A nanobody against a DUF5666 domain protein, change by change

Start with a glutamate. It sits on a strand of the target, exposed and negatively charged, and in the starting model much of the nanobody's second binding loop, CDR2, gathers around it. Around it lie greasy strand residues and a few more acids, so the site asks a binder for both oily and polar contacts.

The target is a DUF5666 domain-containing protein from Chloroflexota, and the sequence shown may be one domain of it. The binder is a nanobody, a single antibody domain that reaches its target through three loops, CDR1, CDR2 and CDR3. Everything here, structures and outcomes alike, is computed, not measured: each verdict on binding reflects how a structure prediction model judged the interface.

The target chain reads: MALILFQFAVLSCAKAMTDSDLGIDRGLVSEVSALSLTTVNWFEIEAEAGTVIRFRAEGSLGEFTPSHLRQHMITGEPVLVSFVIRKGEKIAIEVEDSSLP
The starting nanobody reads: QVQLQESGGGLVQAGGSLRLSCAKSGRSSGRNIMGWFRQAPGKEREFVAAITGLGVLTNYADSVKGRFTILRDKGMNTAYLQMNSLEPEDTAVYYCAALEAGYTIGSGPFFWGQGTQVTVSS

Predicted complex (target, then binder):
Amino acid sequence: MALILFQFAVLSCAKAMTDSDLGIDRGLVSEVSALSLTTVNWFEIEAEAGTVIRFRAEGSLGEFTPSHLRQHMITGEPVLVSFVIRKGEKIAIEVEDSSLP
Amino acid sequence: QVQLQESGGGLVQAGGSLRLSCAKSGRSSGRNIMGWFRQAPGKEREFVAAITGLGVLTNYADSVKGRFTILRDKGMNTAYLQMNSLEPEDTAVYYCAALEAGYTIGSGPFFWGQGTQVTVSS
Repeated sequence: MALILFQFAVLSCAKAMTDSDLGIDRGLVSEVSALSLTTVNWFEIEAEAGTVIRFRAEGSLGEFTPSHLRQHMITGEPVLVSFVIRKGEKIAIEVEDSSLP
Repeated sequence: QVQLQESGGGLVQAGGSLRLSCAKSGRSSGRNIMGWFRQAPGKEREFVAAITGLGVLTNYADSVKGRFTILRDKGMNTAYLQMNSLEPEDTAVYYCAALEAGYTIGSGPFFWGQGTQVTVSS
């Protein structure tokens, strides 16, 4: 059936795209692990409904140093985290201050 | 709520170039992931390109790689789609999109603009 052959072709194209699924989460910083004063190892946010989401960092997150993330924990000001998924892990690409509604 | 306004569509000859703009306004939780989709007559809306809020990462559909570039003003709520080497098959309504928090490009949902027509003549 053409649908079956299409699924194989789509799977081949999708394989080229699956490791770069780009997403965004919002929440309150709840844990921070640092590699250095300027380098985040991983951090967690608490999203709505209390779900905890862990992100690994693979380099600089700009102005969001470990101390800046810990500041968000103290102030309760939420963050927006843009990420890619690799091998079931969310890798943070960008972190931003989140505007309140 | 987020509101999106596209501009820059029009008629262009094959091989030509066009730049689309999308201004995001309204209350938002920060600089959303922004992107472009397109829909040709009789076809489903398809992904074209996306860019993160600070522009660190871009993503493109295979059909437009090397020809289209998504850009974003630093610190601003405006995204652009630079379209070069246009082909008649690029003819479609182009929609600006902004991704809601808690979702991915593959899943949506998105906030949508009203669309802008791009027509590429042979």

Numbers run sequentially along each chain, not by an antibody scheme. That first glutamate is the target's Glu94. Near it are target residues Leu22, Gly23, Ile24, Phe83 and Ile93, with Asp21 and Glu96 adding negative charge. In the starting model, the binder's CDR2 holds Glu94, Ile33 of CDR1 lies on Leu22, Gly23 and Ile24, and CDR3 bonds to Asp21, Leu22 and Ile24. This design is our first baseline. Each mutant is compared with the baseline of the moment, and replaces it only if it is predicted to do better.

1. Per the model, Leu54His probably leaves recognition of the target intact. Residue 54 is in CDR2. As leucine, it makes a backbone hydrogen bond to the target's Glu94 and its side chain rests on Glu94 and Glu96. Histidine keeps the backbone bond and the contact with Glu94 but loses the one with Glu96. The retained hold on Glu94 may be why little changes. The baseline stays.

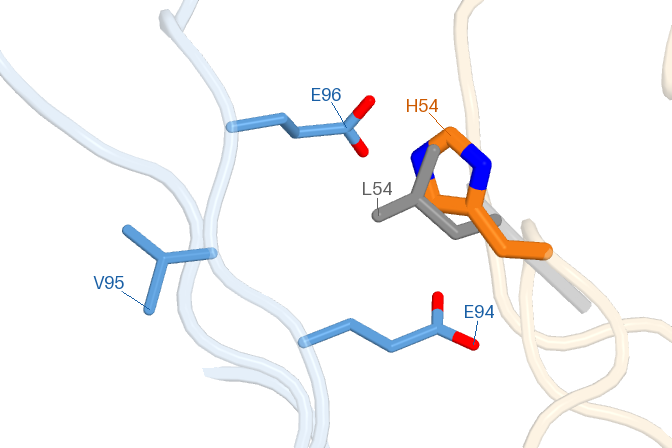
Close-up of Leu54His, with the old side chain in gray, the new one in orange, and target residues Glu94, Val95 and Glu96 in blue. Only one of the repeated predictions is pictured each time, with dashes for its possible hydrogen bonds; the discussion ignores those that don't recur across predictions.

2. Introducing Arg27Leu/Leu54Arg/Val56Lys into the binder is predicted to leave its affinity for the target unchanged. In CDR1, Arg27 gives up its contact with the target's Pro101, and leucine finds nothing steady instead. In CDR2, Arg54 gains a salt bridge with Glu96, and Lys56 adds side-chain hydrogen bonds to the backbone of Ser60 and Ile93. Positive charge suits this acidic patch on paper, but the gains may simply offset the loss. The baseline stays.

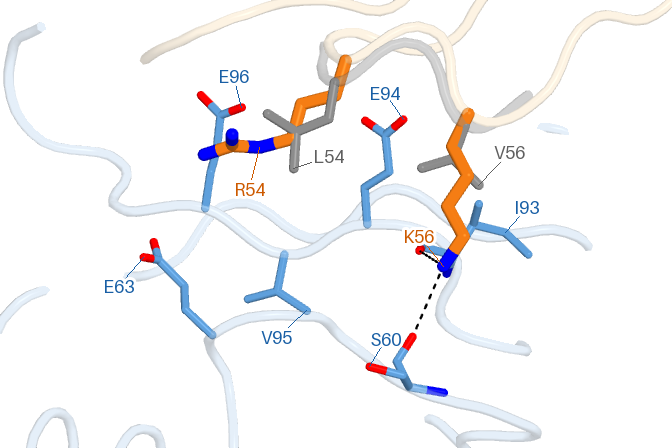
Close-up of Leu54Arg and Val56Lys, with target residues Ser60, Glu63, Ile93, Glu94, Val95 and Glu96.

3. Ser29Thr, when placed in the baseline, is predicted to leave binding to the target where it was. This CDR1 residue holds the target's Ser98 and Ser99 through its own backbone, and those bonds survive the change. Threonine's slightly larger side chain also touches the target's Arg26. Since the main contacts here come from the backbone, a modest side-chain swap would be expected to matter little. The baseline stays.

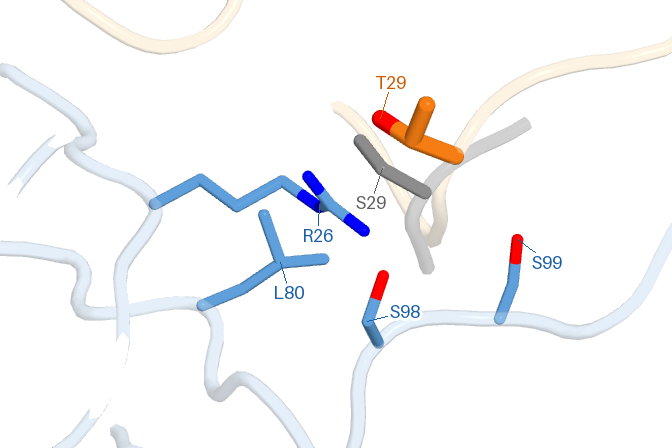
Close-up of Ser29Thr, with target residues Arg26, Leu80, Ser98 and Ser99.

4. Next to the baseline, the Val56Arg/Gly106Ser variant is predicted to bind the target better. Arg56, in CDR2, keeps the backbone bond to the target's Glu94 and lies against it, while valine's contact with Ile93 goes. In CDR3, Ser106 keeps glycine's backbone bond to Asp21 and adds a further hydrogen bond to that residue. A small polar side chain beside an acid is a plausible help, but the two changes are not separated, so neither earns the credit alone. This mutant becomes the baseline.

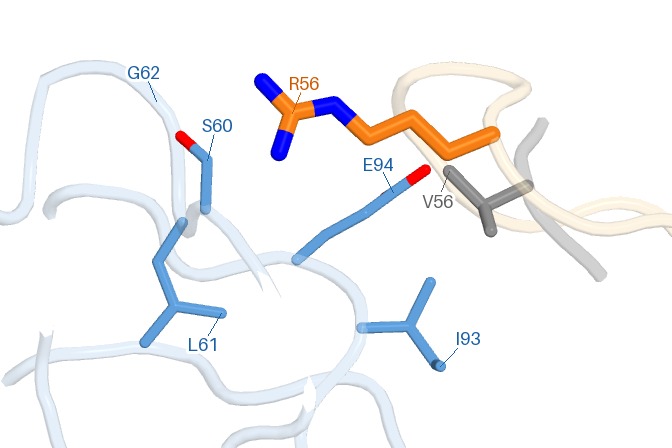
Close-up of Val56Arg, with target residues Ser60, Leu61, Gly62, Ile93 and Glu94.

5. Bearing the Ile33Arg/Arg56His/Ser106Asp substitutions, the binder is predicted to bind the target far less strongly. The model finds no placement it trusts, so there are no new contacts to read. What is at stake is clear from the baseline: Ile33 lies on the target's Leu22, Gly23 and Ile24, Arg56 on Glu94, and Ser106 bonds to Asp21. A charged arginine in that oily spot and an aspartate facing another aspartate both look unfavorable, though the trial cannot apportion blame. The baseline stays.

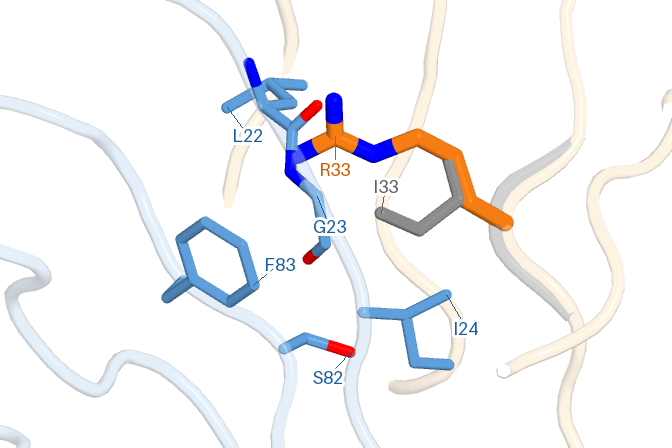
Close-up of Ile33Arg, the variant laid onto the earlier design's pose, with target residues Leu22, Gly23, Ile24, Ser82 and Phe83.

6. Per the model, Thr52Leu probably impairs recognition of the target, and severely. This is a single change, so the effect belongs to it. In the baseline, Thr52 of CDR2 hydrogen-bonds to the target's Glu94 and touches Ser82. With leucine, the predicted pose is no longer reliable. Leucine is nonpolar, so its side chain cannot replace threonine's polar contact with the glutamate, which is the likely problem. The baseline stays.

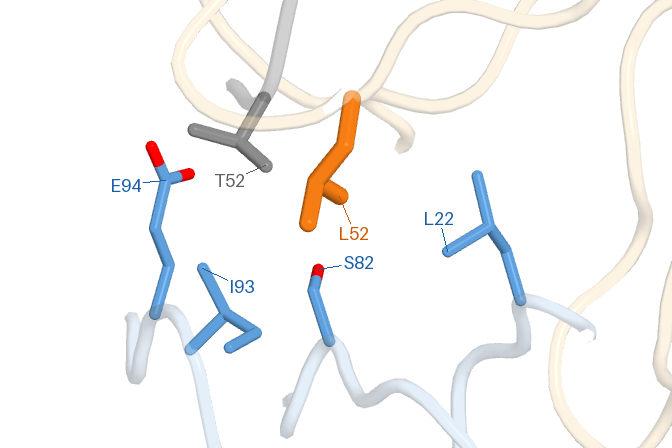
Close-up of Thr52Leu, with target residues Leu22, Ser82, Ile93 and Glu94.

7. Introducing Ala101Pro/Tyr103Leu/Ser106Lys into the binder is predicted to decrease its affinity for the target. All three sit in CDR3. Position 101 stays at the fringe of the interface, and residue 103 keeps its backbone bonds with the target's Ile24. The visible difference is at 106, where lysine lies against Met17 and Asp21 but loses both of serine's hydrogen bonds to Asp21. Opposite charge alone may not make up for those bonds, though the companion changes leave that open. The baseline stays.

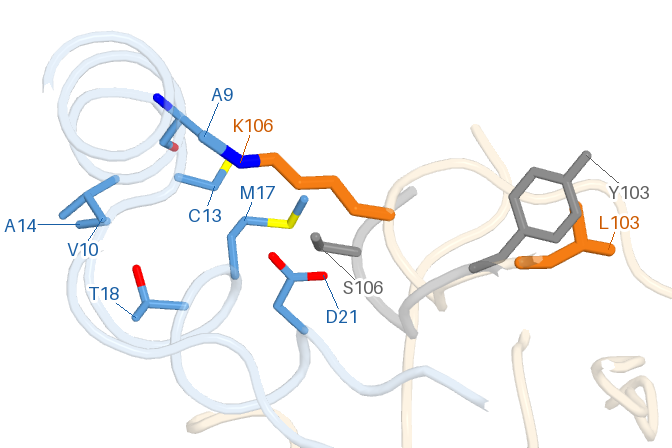
Close-up of Ser106Lys and Tyr103Leu, with target residues Ala9, Val10, Cys13, Ala14, Met17, Thr18 and Asp21.

8. Gly53Arg/Arg56Asn/Thr104Phe, when placed in the baseline, is predicted to shift binding to the target unfavorably. CDR2 looks well served: Arg53 gains a salt bridge with the target's Glu96, and Asn56 adds a hydrogen bond to Glu94. CDR3 pays. Thr104 loses its hydrogen bond to Asp21, and phenylalanine spreads over Met17, Asp21, Phe83, Ile85 and Lys90 instead, while Tyr103 loses its backbone bonds with Ile24. A large nonpolar ring in place of a small polar group may be the cost, but the trial does not isolate it. The baseline stays.

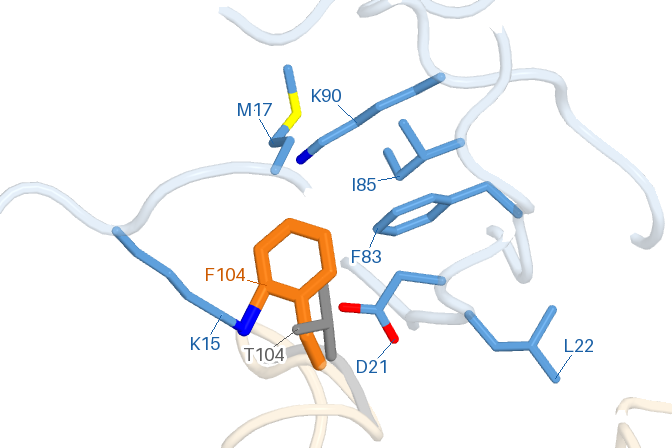
Close-up of Thr104Phe, with target residues Lys15, Met17, Asp21, Leu22, Phe83, Ile85 and Lys90.

9. Next to the baseline, the Ile33Leu/Gly53Phe/Leu54Pro variant is predicted to bind the target worse. The whole pose shifts. Leu33 keeps only the target's Leu22 of isoleucine's contacts, Phe53 holds nothing steadily, and Pro54 loses its hold on Glu94. Thr52 and Arg56 also drop their hydrogen bonds to that glutamate. The bulk of phenylalanine where glycine sat may help push the loop away, but three changes moved together. The baseline stays.

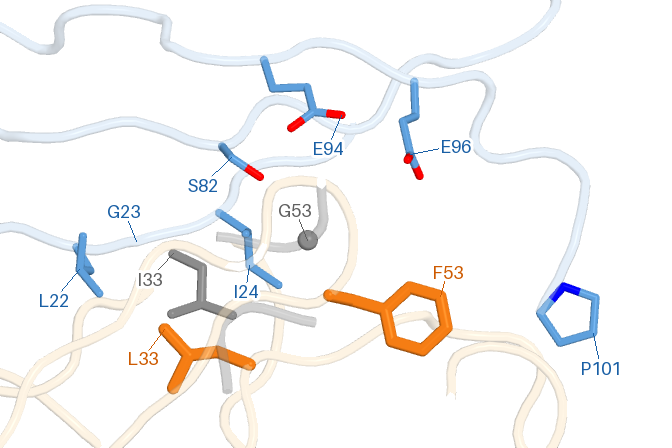
Close-up of Ile33Leu and Gly53Phe, with target residues Leu22, Gly23, Ile24, Ser82, Glu94, Glu96 and Pro101.

10. Bearing the Ser28Thr/Leu57Tyr/Pro109Gly substitutions, the binder is predicted to bind the target more strongly. Residue 28, in CDR1, only grazes the target before and after, and residue 109, in CDR3, makes no steady contact either way. In CDR2, Leu57 lies on the target's Leu22, Val84 and Ile93, while Tyr57 keeps just Ile93. Thr52 picks up Leu22, but Leu54 loses Glu96. These contacts do not explain the gain, and no single change can claim it. This mutant becomes the baseline.

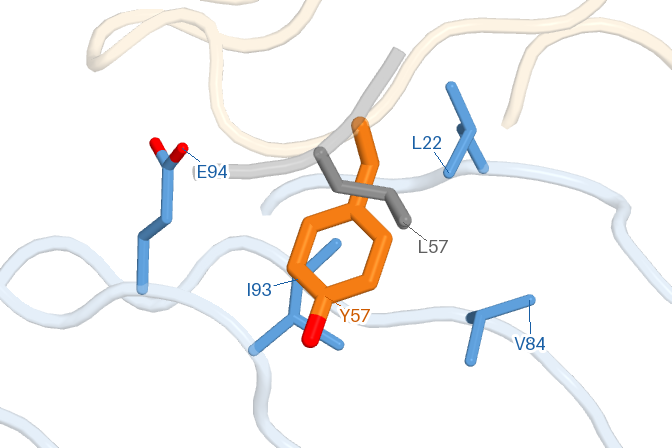
Close-up of Leu57Tyr, with target residues Leu22, Val84, Ile93 and Glu94.

11. Per the model, Gly30Pro/Ile33Arg probably impairs recognition of the target, and severely. Both changes are in CDR1, and again no dependable pose emerges. Gly30 only skirts the target in the baseline, whereas Ile33 lies squarely on Leu22, Gly23 and Ile24. Putting a charged side chain against those mostly nonpolar residues is the likelier fault, but proline at 30 cannot be cleared. The baseline stays.

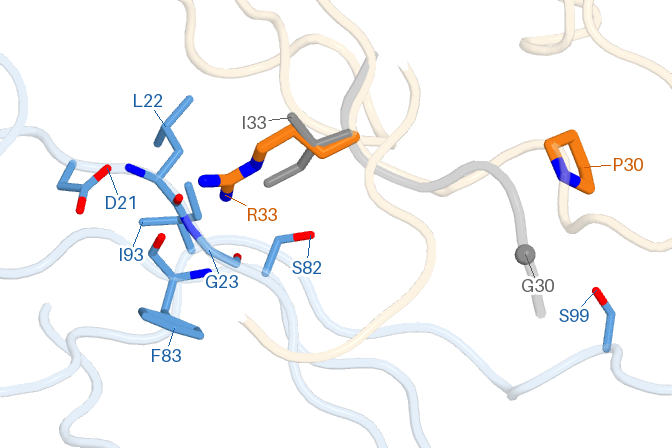
Close-up of Ile33Arg and Gly30Pro, the variant laid onto the earlier design's pose, with target residues Asp21, Leu22, Gly23, Ser82, Phe83, Ile93 and Ser99.

12. Introducing Ile33Pro/Ala50Ser/Tyr57Ala into the binder is predicted to decrease its affinity for the target sharply. Pro33 still touches the target's Leu22 and Ile24 but loses Gly23. Residue 50 stays marginal, close to Leu22. Tyr57 rests on Ile93, and alanine there has only a faint touch. Lost nonpolar surface at 33 and 57 is a reasonable suspicion, though the contacts that remain make the size of the drop hard to explain. The baseline stays.

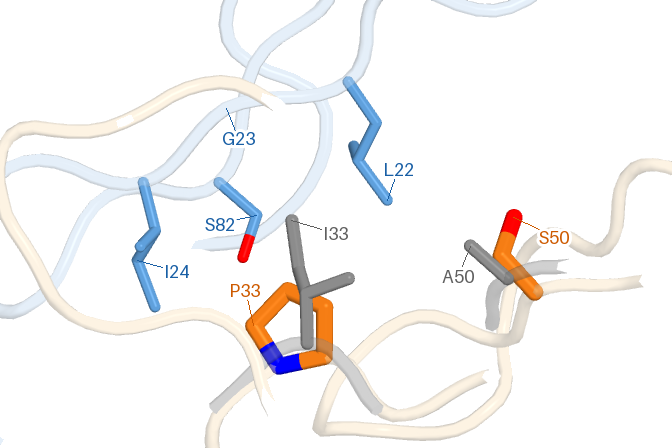
Close-up of Ile33Pro and Ala50Ser, with target residues Leu22, Gly23, Ile24 and Ser82.

13. Gly55Pro/Asn59Asp/Ser106Pro, when placed in the baseline, is predicted to shift binding to the target very unfavorably. The model offers no pose worth reading. In the baseline, Gly55 makes a backbone hydrogen bond to the target's Glu94, Asn59 sits loosely near Met17 and Ser20, and Ser106 bonds to Asp21. Proline's nonpolar side chain cannot supply serine's polar contact, which may contribute, but the three changes remain tangled. The baseline stays.

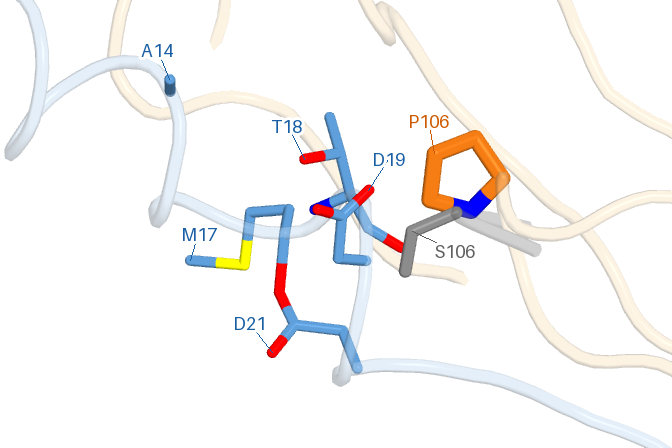
Close-up of Ser106Pro, with target residues Ala14, Met17, Thr18, Asp19 and Asp21.

14. Next to the baseline, the Arg31Tyr variant is predicted to bind the target better. This is a single change in CDR1, and it removes a salt bridge between Arg31 and the target's Glu96. Tyr31 makes no steady contact of its own. Instead, the neighboring Asn32 hydrogen-bonds to Glu96 and Leu54 comes to rest on it, while Ser29 loses its backbone bond to Ser98. The glutamate may be adequately served without the arginine, but the contacts only partly account for the gain. This mutant becomes the baseline.

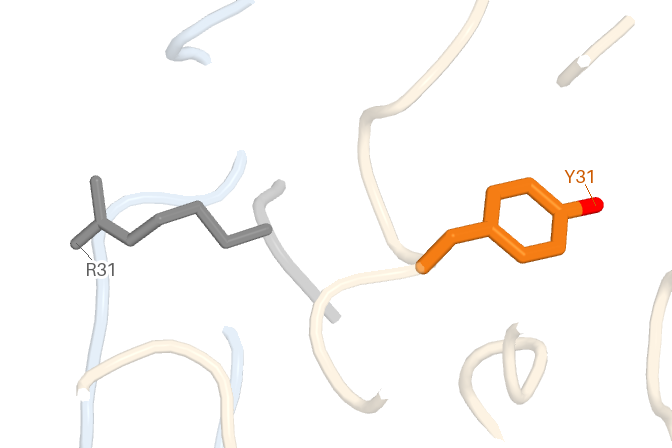
Close-up of Arg31Tyr, the old binder laid onto the new pose, with no target residue close enough to be drawn.

15. Bearing the Gly30Thr/Ile105Gly substitutions, the binder is predicted to bind the target far less strongly. Residue 30, in CDR1, stays at the margin. In CDR3, Ile105 both bonds to the target's Leu22 through its backbone and covers it with its side chain. Glycine keeps the backbone bonds and loses the cover. Missing nonpolar bulk against a leucine is the most readable cause, though threonine at 30 came along too. The baseline stays.

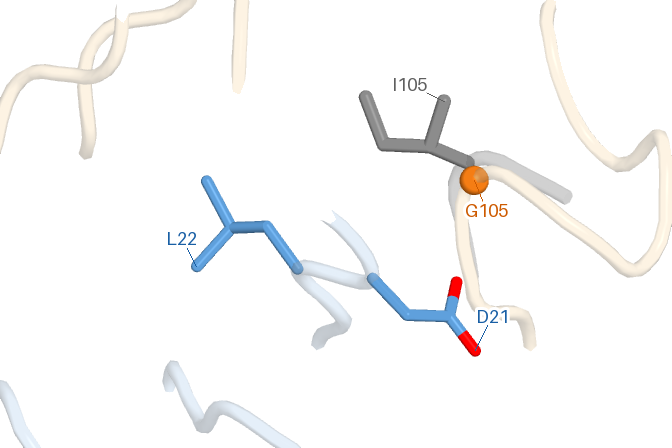
Close-up of Ile105Gly, with target residues Asp21 and Leu22.

16. Per the model, Leu99Gln/Glu100Tyr/Thr104Tyr probably impairs recognition of the target, and severely. All three are in CDR3. Gln99 only brushes the target's Ile24, where leucine rested firmly. Tyr100 gains a hydrogen bond to Arg26. Tyr104 keeps none of threonine's contacts with Asp21, Leu22, Gly23 and Phe83, and Tyr103 loses its backbone bonds with Ile24. The larger side chain at 104 may not fit where threonine did, but the trial does not single it out. The baseline stays.

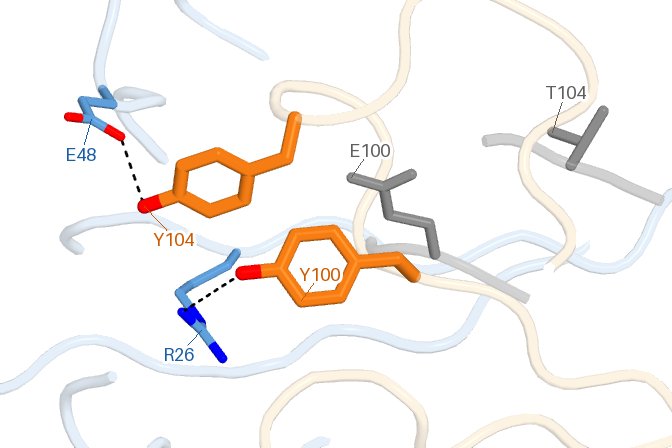
Close-up of Thr104Tyr and Glu100Tyr, the old binder laid onto the new pose, with target residues Arg26 and Glu48.

17. Introducing Tyr103Gln into the binder is predicted to leave its affinity for the target unchanged. This CDR3 residue meets the target's Ile24 through backbone hydrogen bonds, and glutamine keeps them. The side chain has no steady contact in either version, so trading an aromatic ring for a polar chain plausibly costs nothing. The baseline stays.

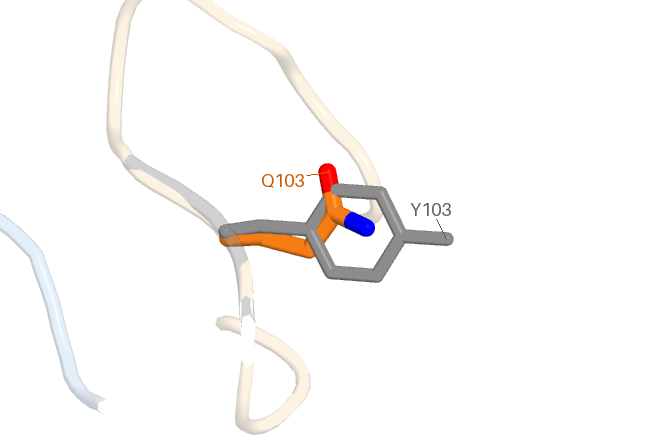
Close-up of Tyr103Gln, with no target residue close enough to be drawn.

So the best design overall is the one carrying Ser28Thr, Arg31Tyr, Val56Arg, Leu57Tyr, Gly106Ser and Pro109Gly, and it is predicted to bind far better than the start.

The final nanobody reads: QVQLQESGGGLVQAGGSLRLSCAKSGRTSGYNIMGWFRQAPGKEREFVAAITGLGRYTNYADSVKGRFTILRDKGMNTAYLQMNSLEPEDTAVYYCAALEAGYTISSGGFFWGQGTQVTVSS

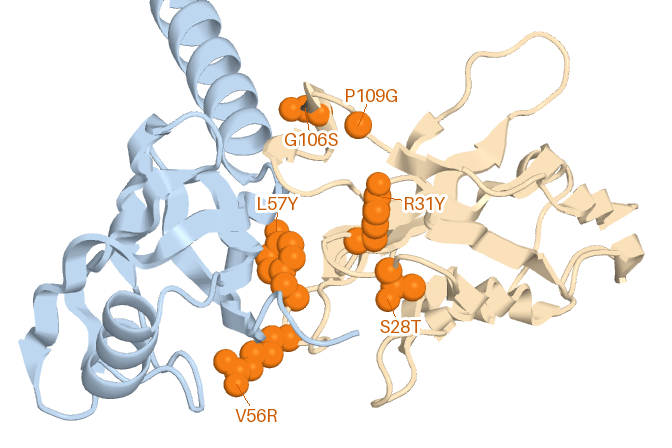
The whole final complex, with the target in pale blue, the binder in pale orange, and the side chains that differ from the start as orange spheres.

What does this target want from a binder? The predictions favor a CDR2 that holds the target's Glu94. Threonine at 52 is the clearest case, since leucine alone there is very costly. Glycines at 53 and 55 are best left alone, as their replacements appear only in losing combinations. Position 54 is more forgiving: histidine alone is neutral. At 56, arginine belongs to a winning pair, but lysine arrives in a neutral trio, so positive charge is no guarantee.

For the oily strand residues, the predictions favor nonpolar side chains: isoleucine at 33 and 105, and leucine at 99. Every replacement tried at these positions loses, though always in company. Tyrosine at 57 sits in a winning trio, and alanine there in a losing one.

Near Asp21, they favor small polar side chains, threonine at 104 and serine at 106. Aromatic rings at 104, and aspartate, lysine or proline at 106, all come with losses, again never tested alone. At 103 the backbone seems to do the work, so the side chain looks free to vary. And at 31, tyrosine alone beats arginine despite a lost salt bridge, a reminder to judge a charge pair by the whole interface, not by itself.